Biochemist: The target is an N-acetyltransferase domain-containing protein from Pythium oligandrum: MNAQYESDTLPSMSEFVLRVATPADAEALSALATRTCHDTYGHLPAEDLQMVLTTAFTVDNMRKEIENPLIYTVLLFSKDDETTPCGYGMVHDHRIRIGDNDSAENYIELKRLYLDKSFHGQGAAGILMIHLMDYLREKQRKVVWLGVWENNFRAQKFYQKYGFEETGEYAIPIGTTEDRALLYTLK

The starting nanobody, numbered sequentially, is: QVQLVESGGGLVQAGGSLRLSCAASRRTLGILAMAWFRQAPGKEREFVAKIVIGYNITTYGDSVKGRFTISRDKGKNTVYLQMDSLKPEDTAVYYCAAEVETLGVVTSEDDYYWGQGTQVTVSS

Structural biologist: Every structure and binding outcome here is a computer prediction, not a measurement.

Biochemist: The first design puts arginine in place of the binder's CDR2 residue Gly54, which grazes target Thr167, Gly168, Glu169 and Leu183. Is that favourable or unfavourable?

Structural biologist: Strongly unfavourable, by prediction. No reliable complex emerges. A long, charged side chain may be hard to accommodate beside target Leu183.

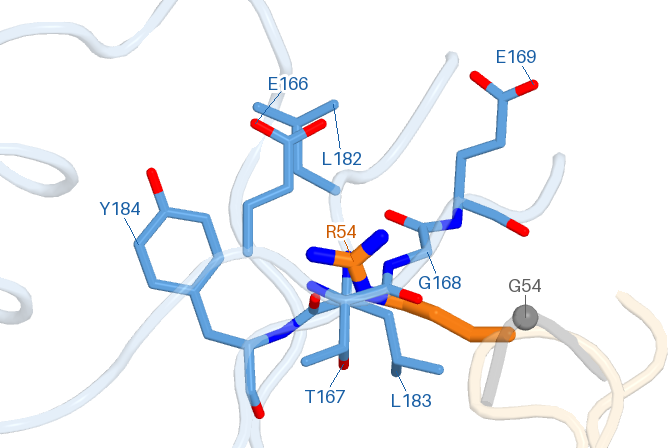
Arginine in place of Gly54, overlaid on the starting pose near target Thr167, Glu169 and Leu183, with the old side chain gray, the new orange and target residues blue. These views use one predicted model apiece and draw its polar contacts as dashes; the description keeps to bonds found in a majority of the models.

Biochemist: Binder Thr59, in CDR2, just brushes target Ser103. Should histidine there bind worse than the incumbent, our best design so far?

Structural biologist: No, it is predicted to bind better, and becomes the incumbent. His59 rests against target Ser103 and Tyr107 and hydrogen-bonds to the tyrosine, probably because its polar ring reaches farther than threonine. Elsewhere, binder Glu99 gains a salt bridge to target Arg95, while binder Glu109 loses a hydrogen bond to target Arg97.

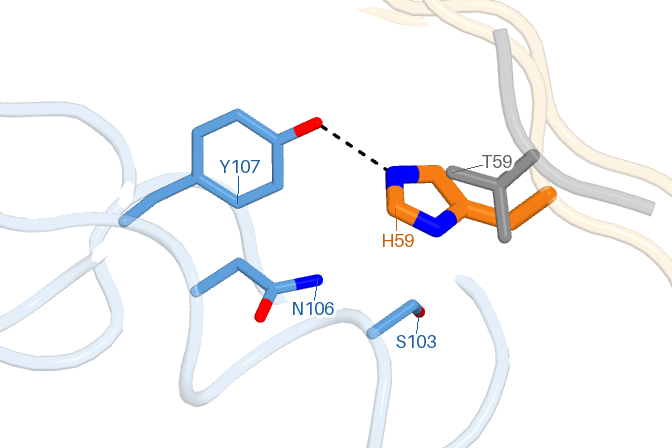
Histidine in place of Thr59, with target Ser103 and Tyr107.

Biochemist: Binder Tyr55, in CDR2, lies against target Val143, Leu183 and Thr185. Does histidine there retain, exceed or fall short of the incumbent's binding?

Structural biologist: It falls far short in the prediction, with no dependable pose. Histidine is probably too small and polar for this largely hydrophobic patch.

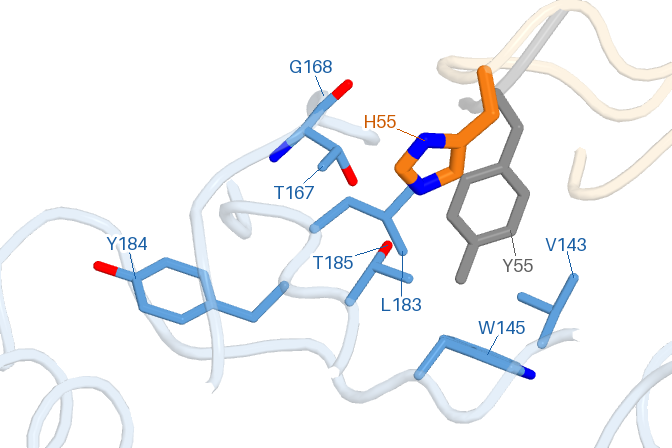
Histidine in place of Tyr55, overlaid on the incumbent's pose near target Val143, Leu183 and Thr185.

Biochemist: What is expected from asparagine in place of the binder's CDR3 residue Glu109, which lightly contacts target Arg97?

Structural biologist: Probably diminished binding, and the pose becomes uncertain. Losing a negative charge near that arginine might matter, though so slight a contact explains little.

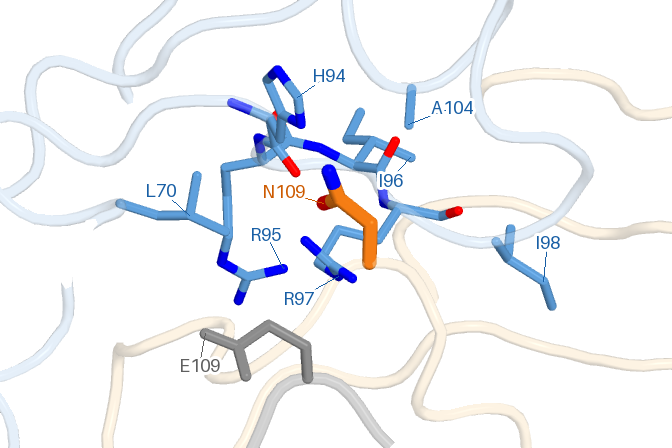
Asparagine in place of binder Glu109, overlaid on the incumbent's pose near target Arg95 and Arg97.

Biochemist: Binder Gly54 now skims target Thr167, Gly168 and Leu183. Is serine there a gain-of-affinity substitution?

Structural biologist: No, predicted affinity drops sharply, without a convincing pose. Since small serine fares badly like large arginine, polarity may be the problem more than size.

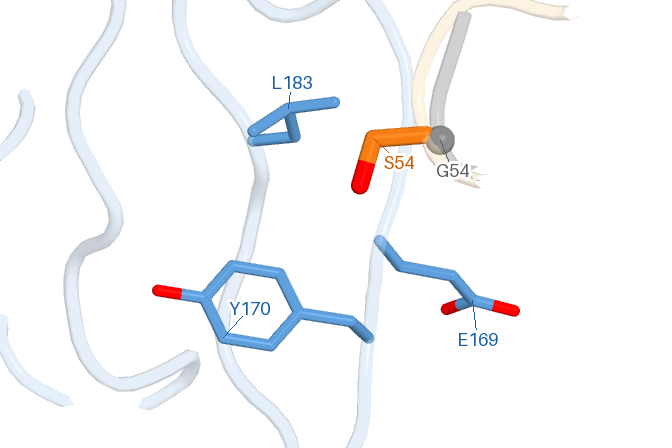
Serine in place of Gly54, overlaid on the incumbent's pose near target Glu169, Tyr170 and Leu183.

Biochemist: Is threonine in place of binder Tyr55, the ring on target Val143, Leu183 and Thr185, favourable or unfavourable?

Structural biologist: Very unfavourable, according to the model, which cannot place the binder confidently. A short, branched side chain presumably cannot cover the surface that a six-membered ring does.

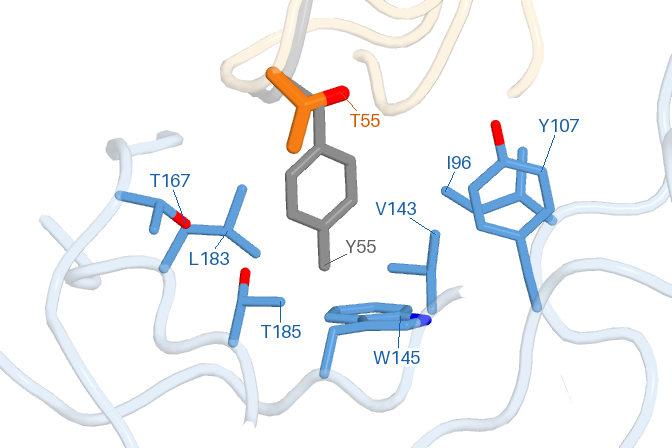
Threonine in place of Tyr55, overlaid on the incumbent's pose near target Val143, Leu183 and Thr185.

Biochemist: This design has lysine in place of binder Leu29 in CDR1, which grazes target Ala171 and Glu178, and tyrosine in place of binder Ala97 in CDR3, which grazes target Ile98. Should it bind worse?

Structural biologist: Yes, far worse by prediction, with no trustworthy pose. Tyrosine could crowd target Ile98, or lysine could unsettle CDR1, but their effects cannot be separated.

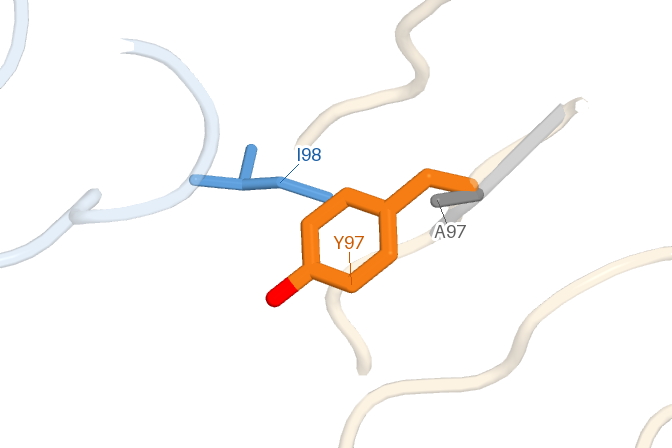
Tyrosine in place of Ala97, overlaid on the incumbent's pose near target Ile98.

Biochemist: Binder Val100, in CDR3, makes only glancing contact with target Arg95. Does asparagine there retain, exceed or fall short of the incumbent's binding?

Structural biologist: It is predicted to fall far short, and no clear pose results. The contacts don't explain this; perhaps valine supports the loop's shape.

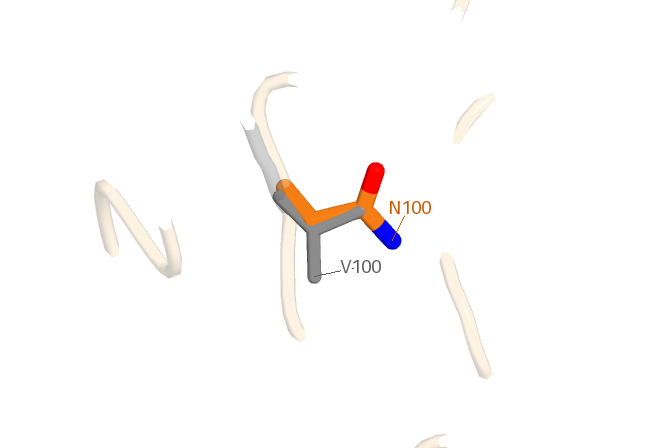
Asparagine in place of Val100, overlaid on the incumbent's pose, with no target residue close enough to draw.

Biochemist: Take phenylalanine in place of binder Leu29, near target Ala171 and Glu178, with aspartate in place of binder Glu99. That CDR3 glutamate pairs with target Arg95, lies along Ile96, Arg97 and Ile98, and hydrogen-bonds to the backbone of the latter two. What is expected?

Structural biologist: Probably unchanged binding, so the incumbent stays. Phe29 only brushes target Pro173. Asp99 keeps the salt bridge, the Arg97 bond and the Ile98 packing, but loses the rest. Binder Gly30 loses its backbone bond to target Ala171, while binder Tyr55 and Val100 gain hydrogen bonds to target Thr185 and Arg95, respectively. Gains and losses may cancel.

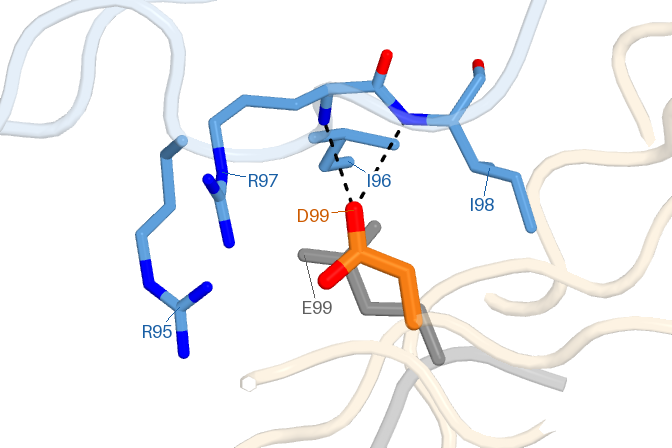
Aspartate in place of Glu99, with target Arg95, Ile96, Arg97 and Ile98.

Biochemist: Is phenylalanine in place of binder Tyr55, on target Val143, Leu183 and Thr185, a gain-of-affinity substitution?

Structural biologist: Yes, predicted affinity improves greatly, making this the incumbent. Phe55 sits against target Trp145, Leu183 and Thr185, and binder Glu101 gains a hydrogen bond to target Tyr170. Considering histidine and threonine too, this patch seems to want a large nonpolar ring, ideally without a hydroxyl to bury.

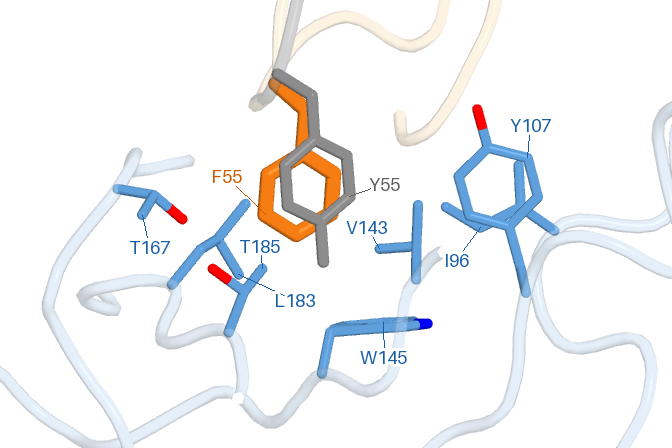
Phenylalanine in place of Tyr55, with target Trp145, Leu183 and Thr185.

Biochemist: Now isoleucine in place of binder Thr28, which skims target Pro173 from CDR1, and leucine in place of binder Gly54, which skims target Thr167, Gly168, Glu169 and Leu183. Favourable or unfavourable?

Structural biologist: Favourable in the prediction, and both carry forward. Ile28 makes no lasting contact, whereas Leu54 nestles against target Trp145, Tyr170 and Leu183. Binder Phe55 adds target Tyr107 and Val143, and binder Arg27 pairs with target Glu178, though binder Leu32 and Glu101 lose their Tyr170 contacts. Hydrophobic filling could explain why leucine is accepted where arginine and serine are not, but neither substitution is tested alone, and neighbouring position 55 has changed too.

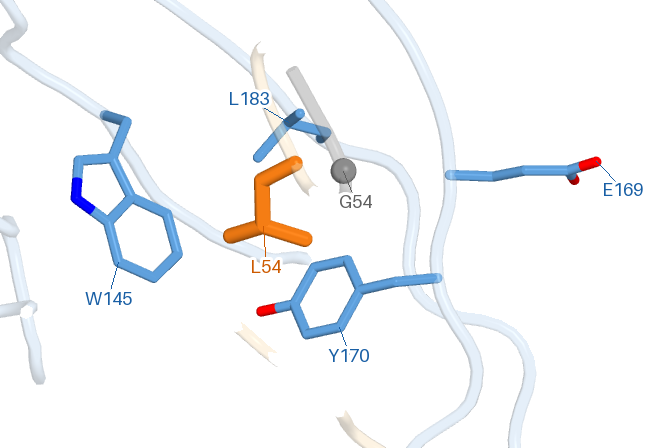
Leucine in place of Gly54, with target Trp145, Tyr170 and Leu183.

Biochemist: Binder Tyr112, in CDR3, leans on target Ile98 and hydrogen-bonds to its backbone. Should phenylalanine there bind worse?

Structural biologist: No, it is predicted to bind about the same, and isn't kept. Phe112 loses the hydrogen bond but contacts target Arg97 and Ile98, suggesting the ring matters more than the hydroxyl.

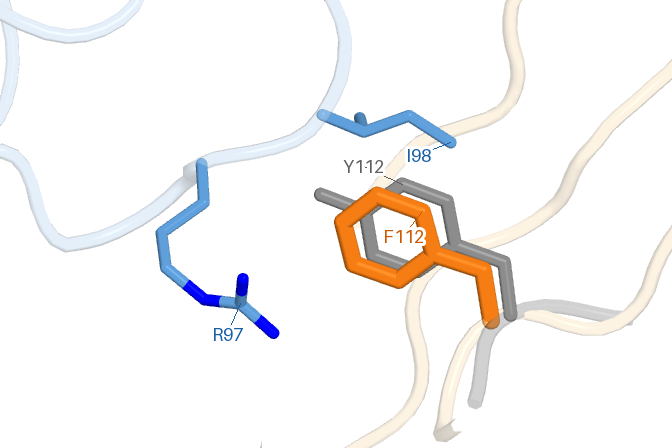
Phenylalanine in place of Tyr112, with target Arg97 and Ile98.

Biochemist: Binder Arg27, in CDR1, forms a salt bridge with target Glu178. Does tyrosine there retain, exceed or fall short of the incumbent's binding?

Structural biologist: It retains predicted binding, and the incumbent stands. Tyr27 has no persistent target contact, so that salt bridge probably contributes little.

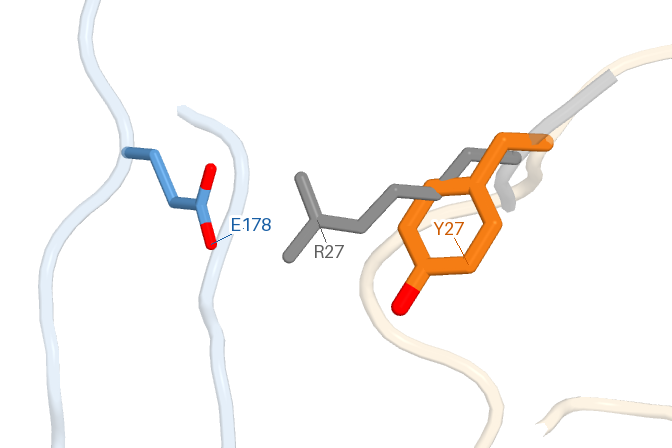
Tyrosine in place of Arg27, with target Glu178.

Biochemist: What is expected from lysine in place of binder Ile57, which lightly touches target Tyr107 and Val143 from CDR2?

Structural biologist: Probably much diminished binding. Lys57 merely grazes those residues and target Glu105. Binder His59 loses its packing against target Ser103 and Tyr107, and binder Lys50 its bond to the target Ile96 backbone. Despite some new contacts elsewhere, a charge beside this hydrophobic patch seems to disturb CDR2.

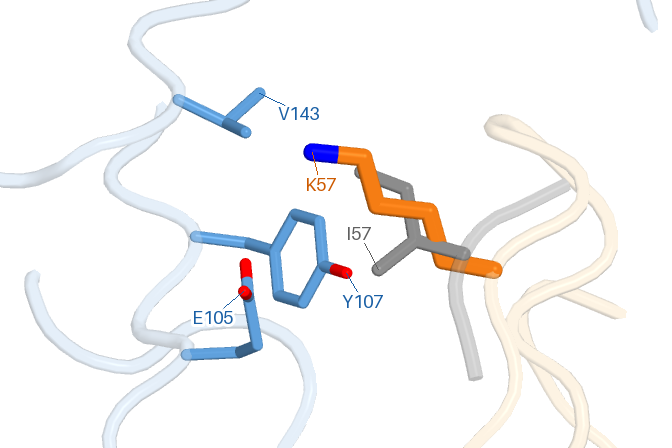
Lysine in place of Ile57, with target Glu105, Tyr107 and Val143.

Biochemist: Binder Glu99 pairs with target Arg95, contacts Ile96 and Ile98, and bonds to the Arg97 and Ile98 backbone. Is aspartate there, on its own, a gain-of-affinity substitution?

Structural biologist: No, it reduces predicted affinity. Asp99 keeps only the packing against target Ile98, plausibly because it is a carbon shorter. It holds the salt bridge alongside Phe29 in the earlier design, so the cost apparently depends on context.

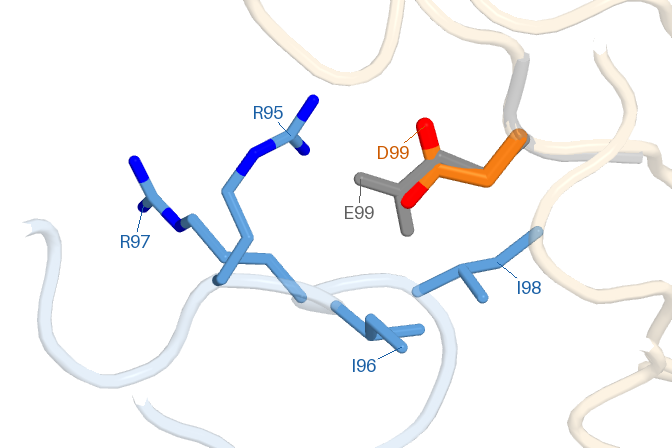
Aspartate in place of Glu99, with target Arg95, Ile96, Arg97 and Ile98.

Biochemist: Consider tyrosine in place of binder Ala33, which brushes target Ile96 and Ile98 from CDR1, with glutamine in place of binder His59, which contacts target Ser103 and hydrogen-bonds to Tyr107. Favourable or unfavourable?

Structural biologist: Highly unfavourable by prediction, with no credible pose. Tyrosine may crowd the isoleucines, and glutamine gives up histidine's ring; either or both could be responsible.

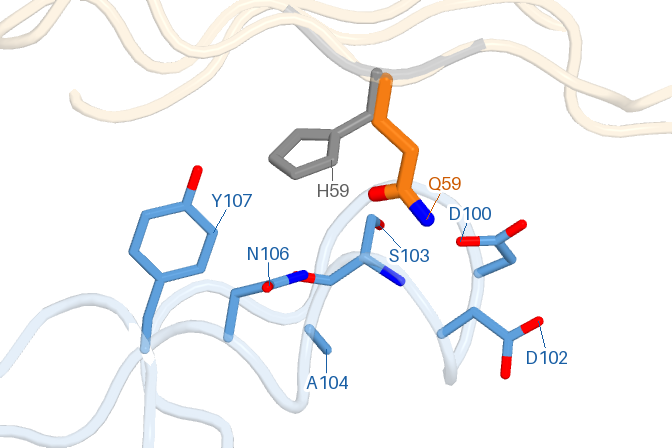
Glutamine in place of His59, overlaid on the incumbent's pose near target Ser103 and Tyr107.

Biochemist: Binder Lys50, in CDR2, lies against target Ile98 and Ser103, hydrogen-bonding to Ser103 and the backbone of Ile96 and Ile98. Should phenylalanine there bind worse?

Structural biologist: Yes, the model has it binding far worse. Phe50 rests only on target Gly99 and cannot make those bonds. Binder Phe37 also loses target Ile98 and Gly99, and binder Val52 loses Ile96, suggesting the lysine anchors this target loop.

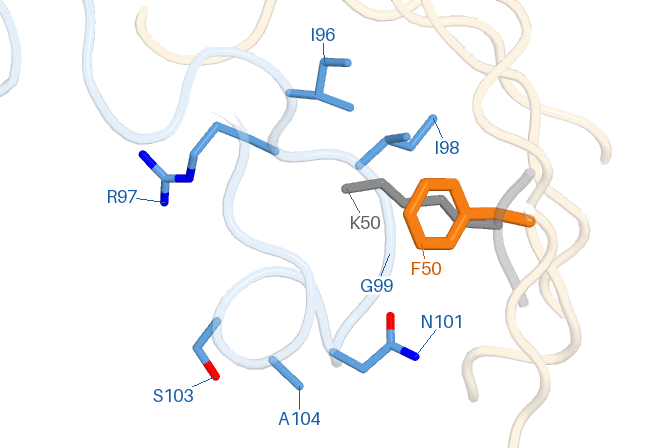
Phenylalanine in place of Lys50, with target Ile96, Ile98, Gly99 and Ser103.

Biochemist: Which design is best overall?

Structural biologist: The one carrying Ile28, Leu54, Phe55 and His59, which has a confidently modelled interface and far better predicted binding than the start: QVQLVESGGGLVQAGGSLRLSCAASRRILGILAMAWFRQAPGKEREFVAKIVILFNITHYGDSVKGRFTISRDKGKNTVYLQMDSLKPEDTAVYYCAAEVETLGVVTSEDDYYWGQGTQVTVSS

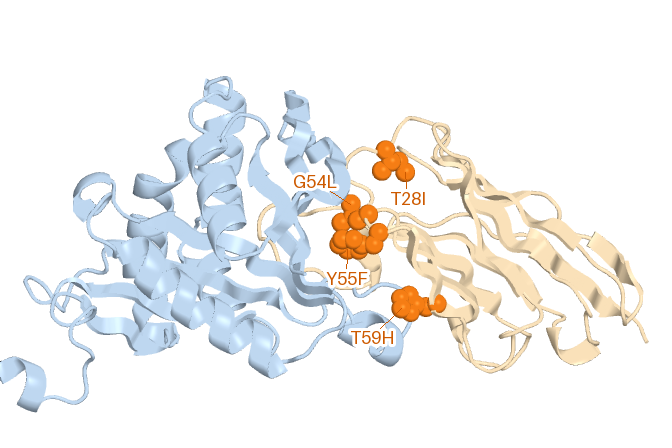
The final complex, with the target pale blue, the binder pale orange and side chains that differ from the start as orange spheres.

Biochemist: So what does this target want from a binder?

Structural biologist: The predictions favour polar anchors on the target loop from Arg95 to Gly99. Binder Lys50 and Glu99 bond to its backbone, and the glutamate also reaches Arg95. Binder Ala35, Phe37 and an aromatic ring at 112 surround target Ile98.

On the target's hydrophobic patch around Val143, Trp145 and Leu183, they favour binder Phe55, probably with Leu54 beside it. Binder His59 suits the more polar Ser103 and Tyr107.

They disfavour polar or charged replacements at binder positions 54, 55 and 57, phenylalanine at 50, shortening Glu99, and asparagine at 100 or 109. Bulk at 33 or 97 is suspect, though tested only in pairs. The binder's Arg27 salt bridge and Tyr112 hydroxyl look dispensable.